Sequence variants of a minibinder against the Campylobacter jejuni Cas9 HNH domain

The target was the HNH domain of the CRISPR-associated endonuclease Cas9 from Campylobacter jejuni subsp. jejuni serotype O:2.

Target sequence: NHSQRAKIEKEQNENYKAKKDAELECEKLGLKINSKNILKLRLFKEQKEFCAYSGEKIKISDLQDEKMLEIDHIYPYSRSFDDSYMNKVLVFTKQNQEKLNQTPFEAFGNDSAKWQKIEVLAKNLPTKKQKRILDKNYKDKEQKNFKDRNL

Starting binder sequence: DDDDAYDDDDDDDDGDEGLTPEQIEQKAFMLRINFRIQSMLAKLPPTSAEARRLRRIQRRLMRLHKAINRGEIVTFAQIEALRAQLR

Co-folded model of the target and the binder:
Amino acid sequence: NHSQRAKIEKEQNENYKAKKDAELECEKLGLKINSKNILKLRLFKEQKEFCAYSGEKIKISDLQDEKMLEIDHIYPYSRSFDDSYMNKVLVFTKQNQEKLNQTPFEAFGNDSAKWQKIEVLAKNLPTKKQKRILDKNYKDKEQKNFKDRNL
Amino acid sequence: DDDDAYDDDDDDDDGDEGLTPEQIEQKAFMLRINFRIQSMLAKLPPTSAEARRLRRIQRRLMRLHKAINRGEIVTFAQIEALRAQLR
């Protein structure tokens, strides 16, 4: 348990530093310091300033506009109950309105040009996010989980 | 497309940082309830009155789940009250 405590403390320290850095950036950009804007900035930087589903450049003015961007759950929250950072991306509101209660493949996979763009964009993301975005079989995983829970 | 390549996603829960063991257990309980709701919804027409009722219960459950992540106190009794509404 000593090793587990050290890992937890290291992760807490890293999260604290990331939060403080994001708070300073919020002030620099004139954004209200709150958890939503801090998260938006973290995703914005991680995604190299591009929307995860359209590839459009996100401008600072878009971050300042409450209606322009949304934080999307890659696996929809209603299906996954996954509210972790690795299940979140920053996207333009219109992309999220088209995706609704679907995974990225379920929503966009039937448009081969858009899907190929999403695949390229996903390569810039952490492995766990890339796996979620590119998952074509989430529905099968849901059915497997239902079966295991009912047995 | 190897199912084993995604096994670490099932065990990785970045959202549990700073939660007590009780809160982690509450979230696990709510996830099991949601799997039951999803199973029930899969058997129903999406526009049916029963499907709409189940989605309302699911939305309330999601609110409790998010409340735990914000550090708010949620009781097992509150979670059980939602579970009891399932049929």

All structures and binding outcomes described here were predicted computationally, and none was measured in an experiment.

The first round tested Met62Trp, and the predicted consequence for complex formation was a large loss. In the starting design, Met62 on the binder's second helix lay against target Tyr77, Ser78 and Phe81. With tryptophan there, the binder could not be placed reliably. The rigid indole may have been too bulky for a space that accepted flexible methionine, and the starting sequence remained the working design.

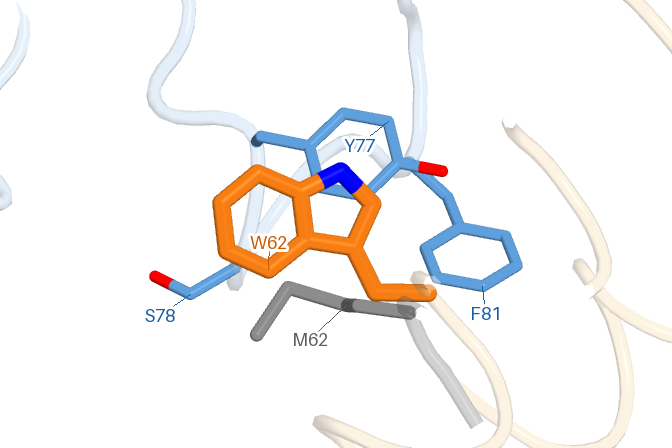
Met62Trp beside target Tyr77, Ser78 and Phe81, with the old side chain in gray, the new one in orange and target residues in blue. Here and below, any dashes link polar atoms that lie close in one sampled model; only those that persist from model to model count as bonds in the text.

Round 2 combined Asp11Gly, Ser39Ala and Gln58Asn, and predicted binding improved greatly relative to the working design. Binder loop position 11 made no persistent target contact in either form. Position 39, on the first helix, still rested on target Phe146, and position 58, on the second, kept its hydrogen bond to the target's Ser78 backbone. The binder shifted, bringing its Met30 against target Phe81 and its Arg36 against target Phe146. A shorter amide at 58 or a less polar side chain at 39 may have allowed a closer fit, but their contributions were not separated. All three mutations were carried forward.

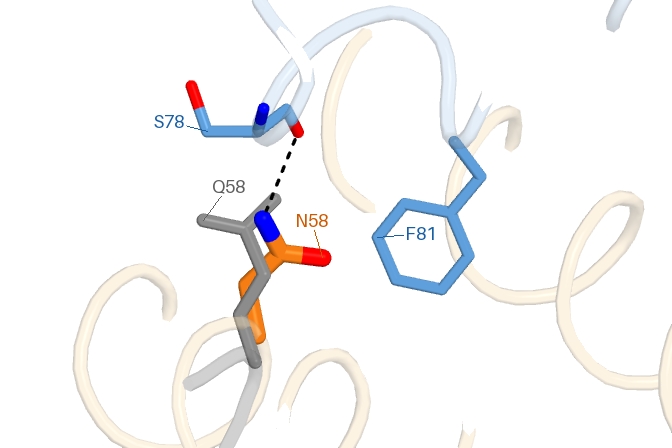
Gln58Asn with target Ser78 and Phe81.

In round 3, the variant carrying Arg32Trp, Lys66Leu and Asn69His was predicted to be a far weaker binder than the working design. On the first helix, Trp32 exchanged the arginine's contact with target Arg149 for packing against target Phe146 and Leu151, and hydrogen bonded to the latter's backbone. On the second, Leu66 stayed against target Tyr77, while His69 only grazed target Asp83. In the altered pose, binder Phe35 lost its packing and binder Asp12 approached the like-charged target Asp82. These costs may have outweighed gains such as a salt bridge from binder Asp8 to target Lys128. The set was discarded.

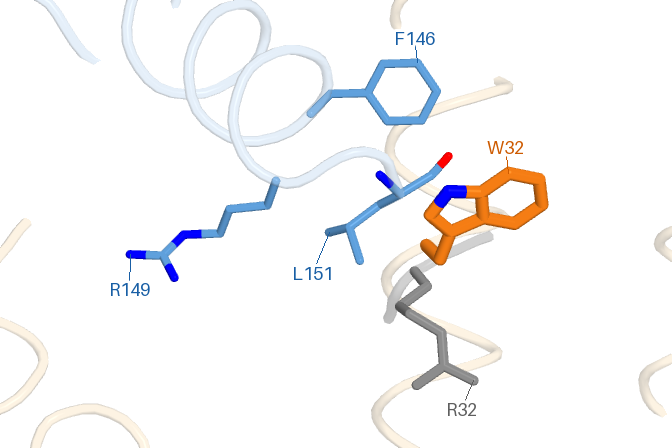
Arg32Trp with target Phe146, Arg149 and Leu151.

Modeling in round 4 suggested that Asn34Ile greatly loosened binding compared with the working design. Asn34, on the binder's first helix, had hydrogen bonded to the backbone of target Ser78 while lying against target Phe81. The variant had no well-defined binding mode and was dropped. An isoleucine side chain cannot form that bond, and its branching close to the backbone may also have fitted poorly.

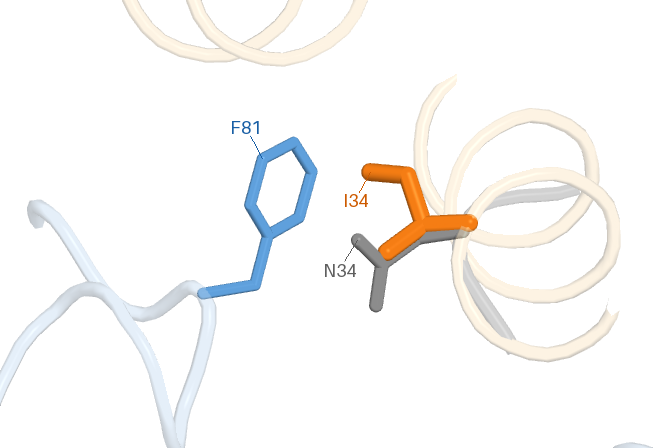
Asn34Ile with target Phe81, the previous binder superimposed on the new pose.

For Leu31Phe, in round 5, the predicted effect on complex formation was a loss. Leu31, on the first helix, had only brushed target Ser80 and Phe81. The phenylalanine packed against Ser80, but the binder moved, separating its Arg32 from target Arg149 and its Phe35 from target Phe146. The larger ring appeared to gain its contact at the expense of its neighbors, and leucine was retained.

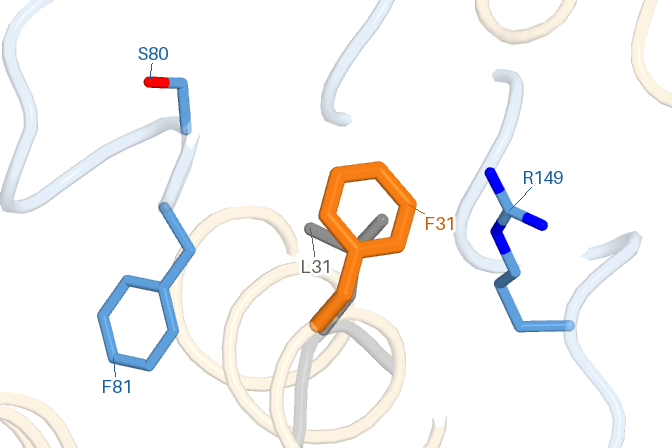
Leu31Phe with target Ser80, Phe81 and Arg149.

Round 6 introduced Asn69Val, and computed binding weakened relative to the working design. The binder's asparagine had lightly touched target Tyr77 and Asp83, whereas valine made no lasting contact. Binder Met30 also left target Phe81 as the pose changed. An amide probably suited the nearby hydroxyl and carboxylate better than a nonpolar group did, and valine is also less favorable in helices. The mutation was not kept.

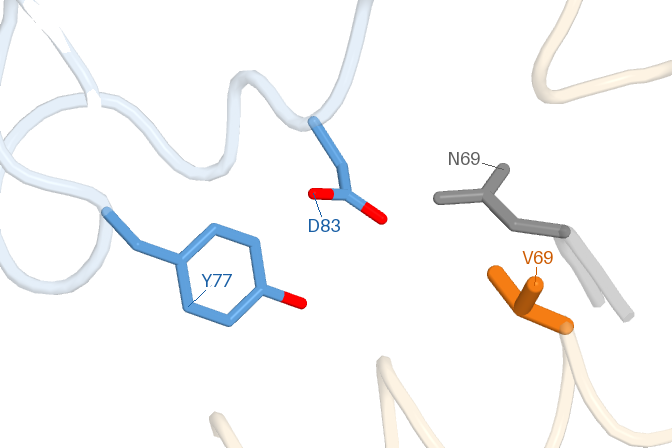
Asn69Val with target Tyr77 and Asp83.

The round 7 variant, with Arg32Trp, Leu61Tyr and Met62Leu, was expected to bind far more weakly than the working design. Binder Arg32 had contacted target Arg149, while Leu61 and Met62, adjacent on the second helix, had both met target Phe81. No reliable complex emerged, and the variant was set aside. A larger, more polar tyrosine might have crowded that ring, but the loss could not be assigned to any one mutation.

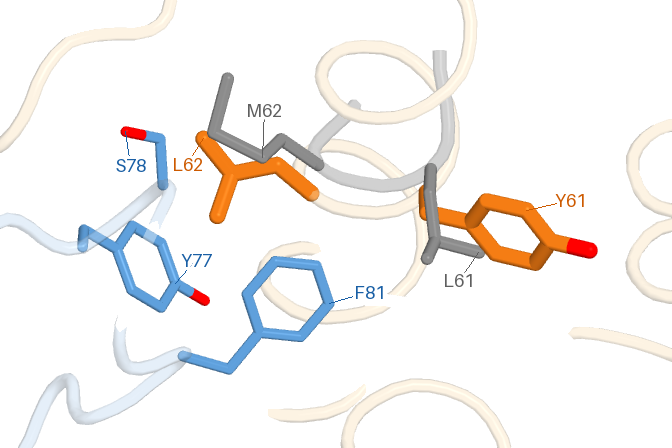
Met62Leu and Leu61Tyr with target Tyr77, Ser78 and Phe81.

In round 8, modeling indicated that Asn34Tyr made binding much looser than in the working design. The binder's placement became uncertain, so nothing could be identified as replacing the asparagine's contacts with target Ser78 and Phe81. Together with the isoleucine result, this implied a need for a compact hydrogen-bonding group that neither aliphatic nor aromatic bulk could meet. Asparagine was retained.

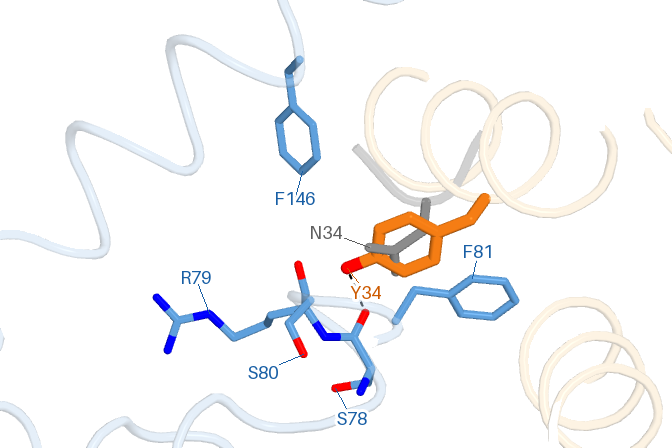
Asn34Tyr with target Ser78, Arg79, Ser80, Phe81 and Phe146.

Round 9 combined Phe35Tyr, Met62Gly and His65Tyr, which made essentially no difference to predicted complex formation. On the first helix, Tyr35 kept contact with target Arg149 but not with Asn145 or Phe146. On the second, Gly62 gave up the methionine's packing and formed a backbone hydrogen bond to target Tyr77. Binder Tyr65 stayed against target Phe81 but lost the histidine's hydrogen bond and packing with Tyr77. New contacts in the shifted pose may have offset these losses. The working design was left as it was.

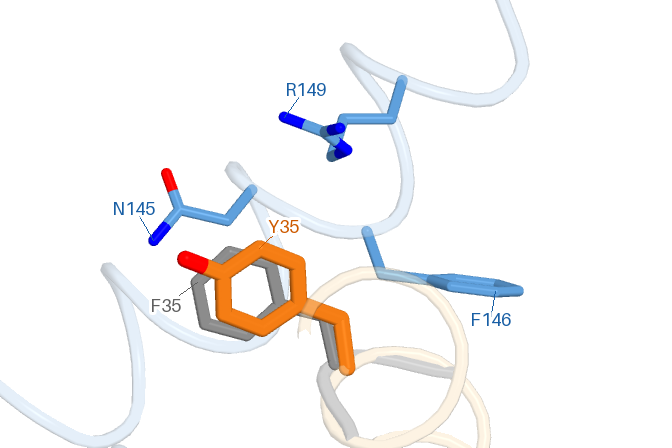
Phe35Tyr with target Asn145, Phe146 and Arg149.

With Asn34Gln, Gln38Asp and Lys66Val in round 10, predicted binding weakened sharply relative to the working design. Gln38, on the binder's first helix, had joined binder Asn34 in hydrogen bonding to the target's Ser78 backbone and had also packed against target Arg79. Binder Lys66 had lain along target Tyr77. The variant yielded no dependable pose and was rejected. Lengthening the amide at 34 and placing a carboxylate at 38 plausibly disrupted backbone recognition, although no individual effect was isolated.

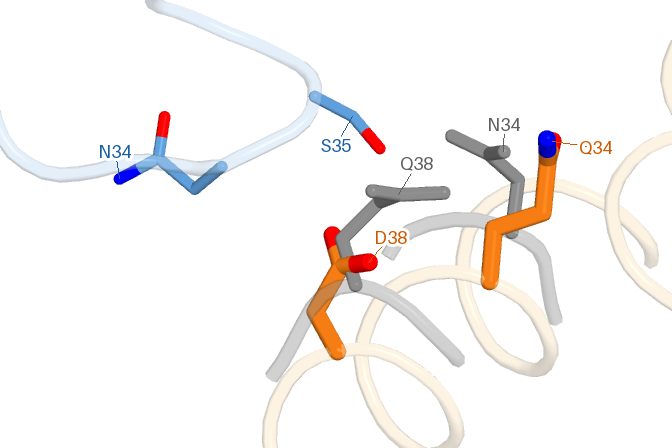
Binder mutations Asn34Gln and Gln38Asp with the target's own Asn34 and Ser35, the previous binder superimposed on the new pose.

The Phe35Gln variant of round 11 was predicted to be a stronger binder than the working design. The phenylalanine had packed against target Asn145, Phe146 and Arg149, whereas glutamine only skimmed the first two. Binder Arg32 also lost its contact with target Arg149 as the pose adjusted. The contacts therefore did not explain the gain, though a flexible polar residue may have let the helices settle more favorably. The mutation was carried forward.

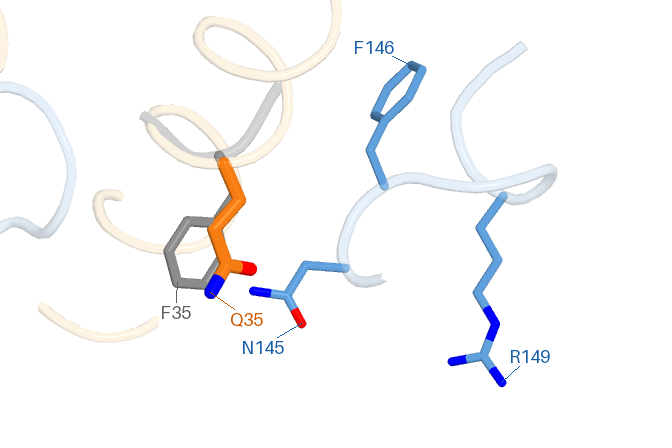
Phe35Gln with target Asn145, Phe146 and Arg149.

In round 12, the modeled complex suggested that Ala39Ser left binding about the same as in the working design. The restored serine still rested on target Phe146 and added hydrogen bonds to the backbone of target Glu142 and Phe146. These bonds may only have repaid the cost of removing water from the hydroxyl. Alanine was kept.

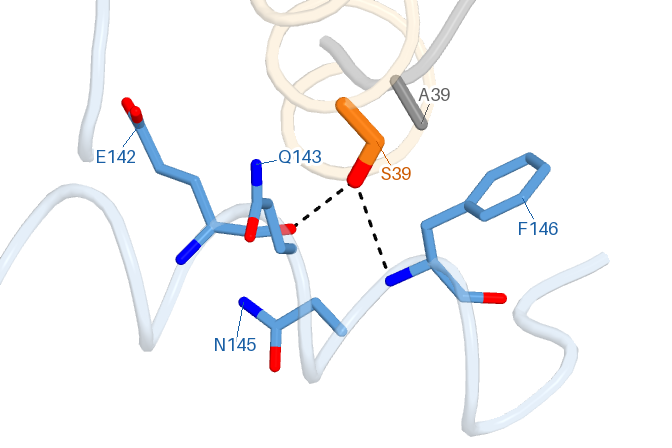
Ala39Ser with target Glu142, Gln143, Asn145 and Phe146.

Round 13 tested Met62Leu alone, and the predicted result was a slight gain in complex formation. Leucine preserved the packing against target Tyr77, Ser78 and Phe81, and a change in pose brought binder Ala42 against target Gln143. Leucine may have filled the same space with less flexibility to lose on binding. This suggested that the loss in round 7 arose from the other mutations or from their combination with it. Leu62 entered the working design.

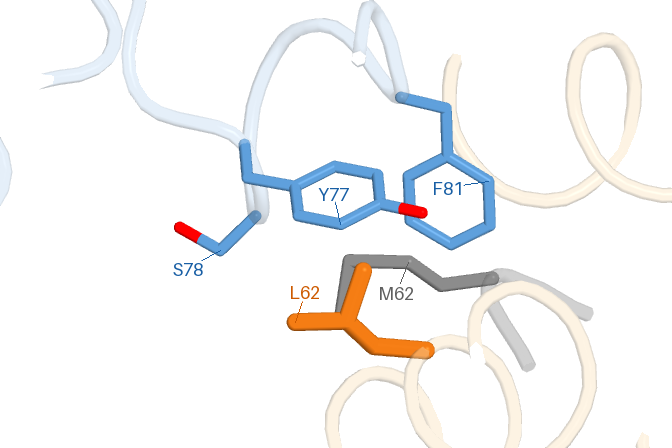
Met62Leu with target Tyr77, Ser78 and Phe81.

Round 14 introduced Asp13Tyr, and computed binding weakened relative to the working design. Asp13, in the binder's acidic N-terminal loop, had lain against target Tyr85. The tyrosine instead reached target Asn15, Lys19 and Arg42, hydrogen bonding to the lysine. In the rearranged complex, binder Asp3 hydrogen bonded to target Ser78, while binder Leu62 lost contact with that serine and binder Ala42 left target Gln143. The new loop contacts may have competed with those of the helices, and the mutation was dropped.

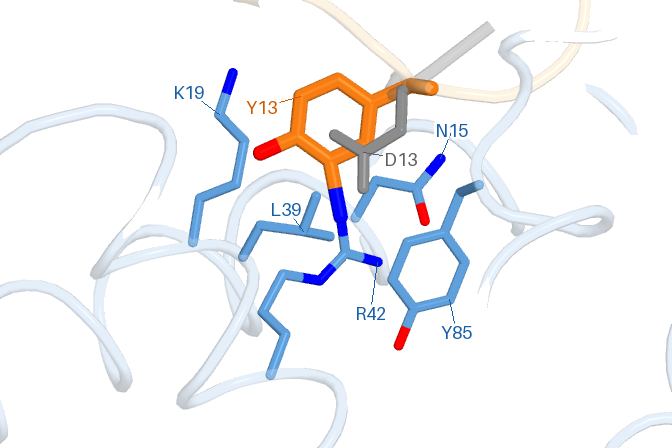
Asp13Tyr with target Asn15, Lys19, Leu39, Arg42 and Tyr85.

The best design overall was that of round 13, carrying Asp11Gly, Phe35Gln, Ser39Ala, Gln58Asn and Met62Leu. Its interface was modeled with confidence, and its predicted binding was far better than that of the starting design.

Final binder sequence: DDDDAYDDDDGDDDGDEGLTPEQIEQKAFMLRINQRIQAMLAKLPPTSAEARRLRRINRRLLRLHKAINRGEIVTFAQIEALRAQLR

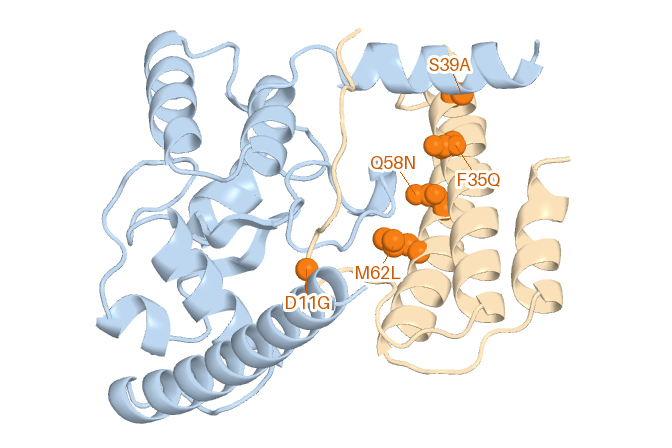
The whole final complex, with the target in pale blue, the binder in pale orange and side chains that differ from the start as orange spheres.

Overall, the predictions favored a binder whose helices gripped the target segment from Tyr77 to Phe81. Amide side chains at binder positions 34, 38 and 58 hydrogen bonded to the backbone of target Ser78, with the clearest evidence for asparagine at 34. The binder's nonpolar Met30, Leu61 and Leu62 packed around target Phe81, and leucine was slightly preferred to methionine at 62. Target Tyr77 was held by hydrogen bonds from binder His65 and Asn69 and by packing from binder Leu62, His65 and Lys66. Away from this core, glutamine was favored over phenylalanine at binder position 35, and either alanine or serine served at 39. The predictions disfavored isoleucine or tyrosine at 34, valine at 69, and added aromatic bulk at 13, 31 or 62, even where the larger side chain made new contacts of its own.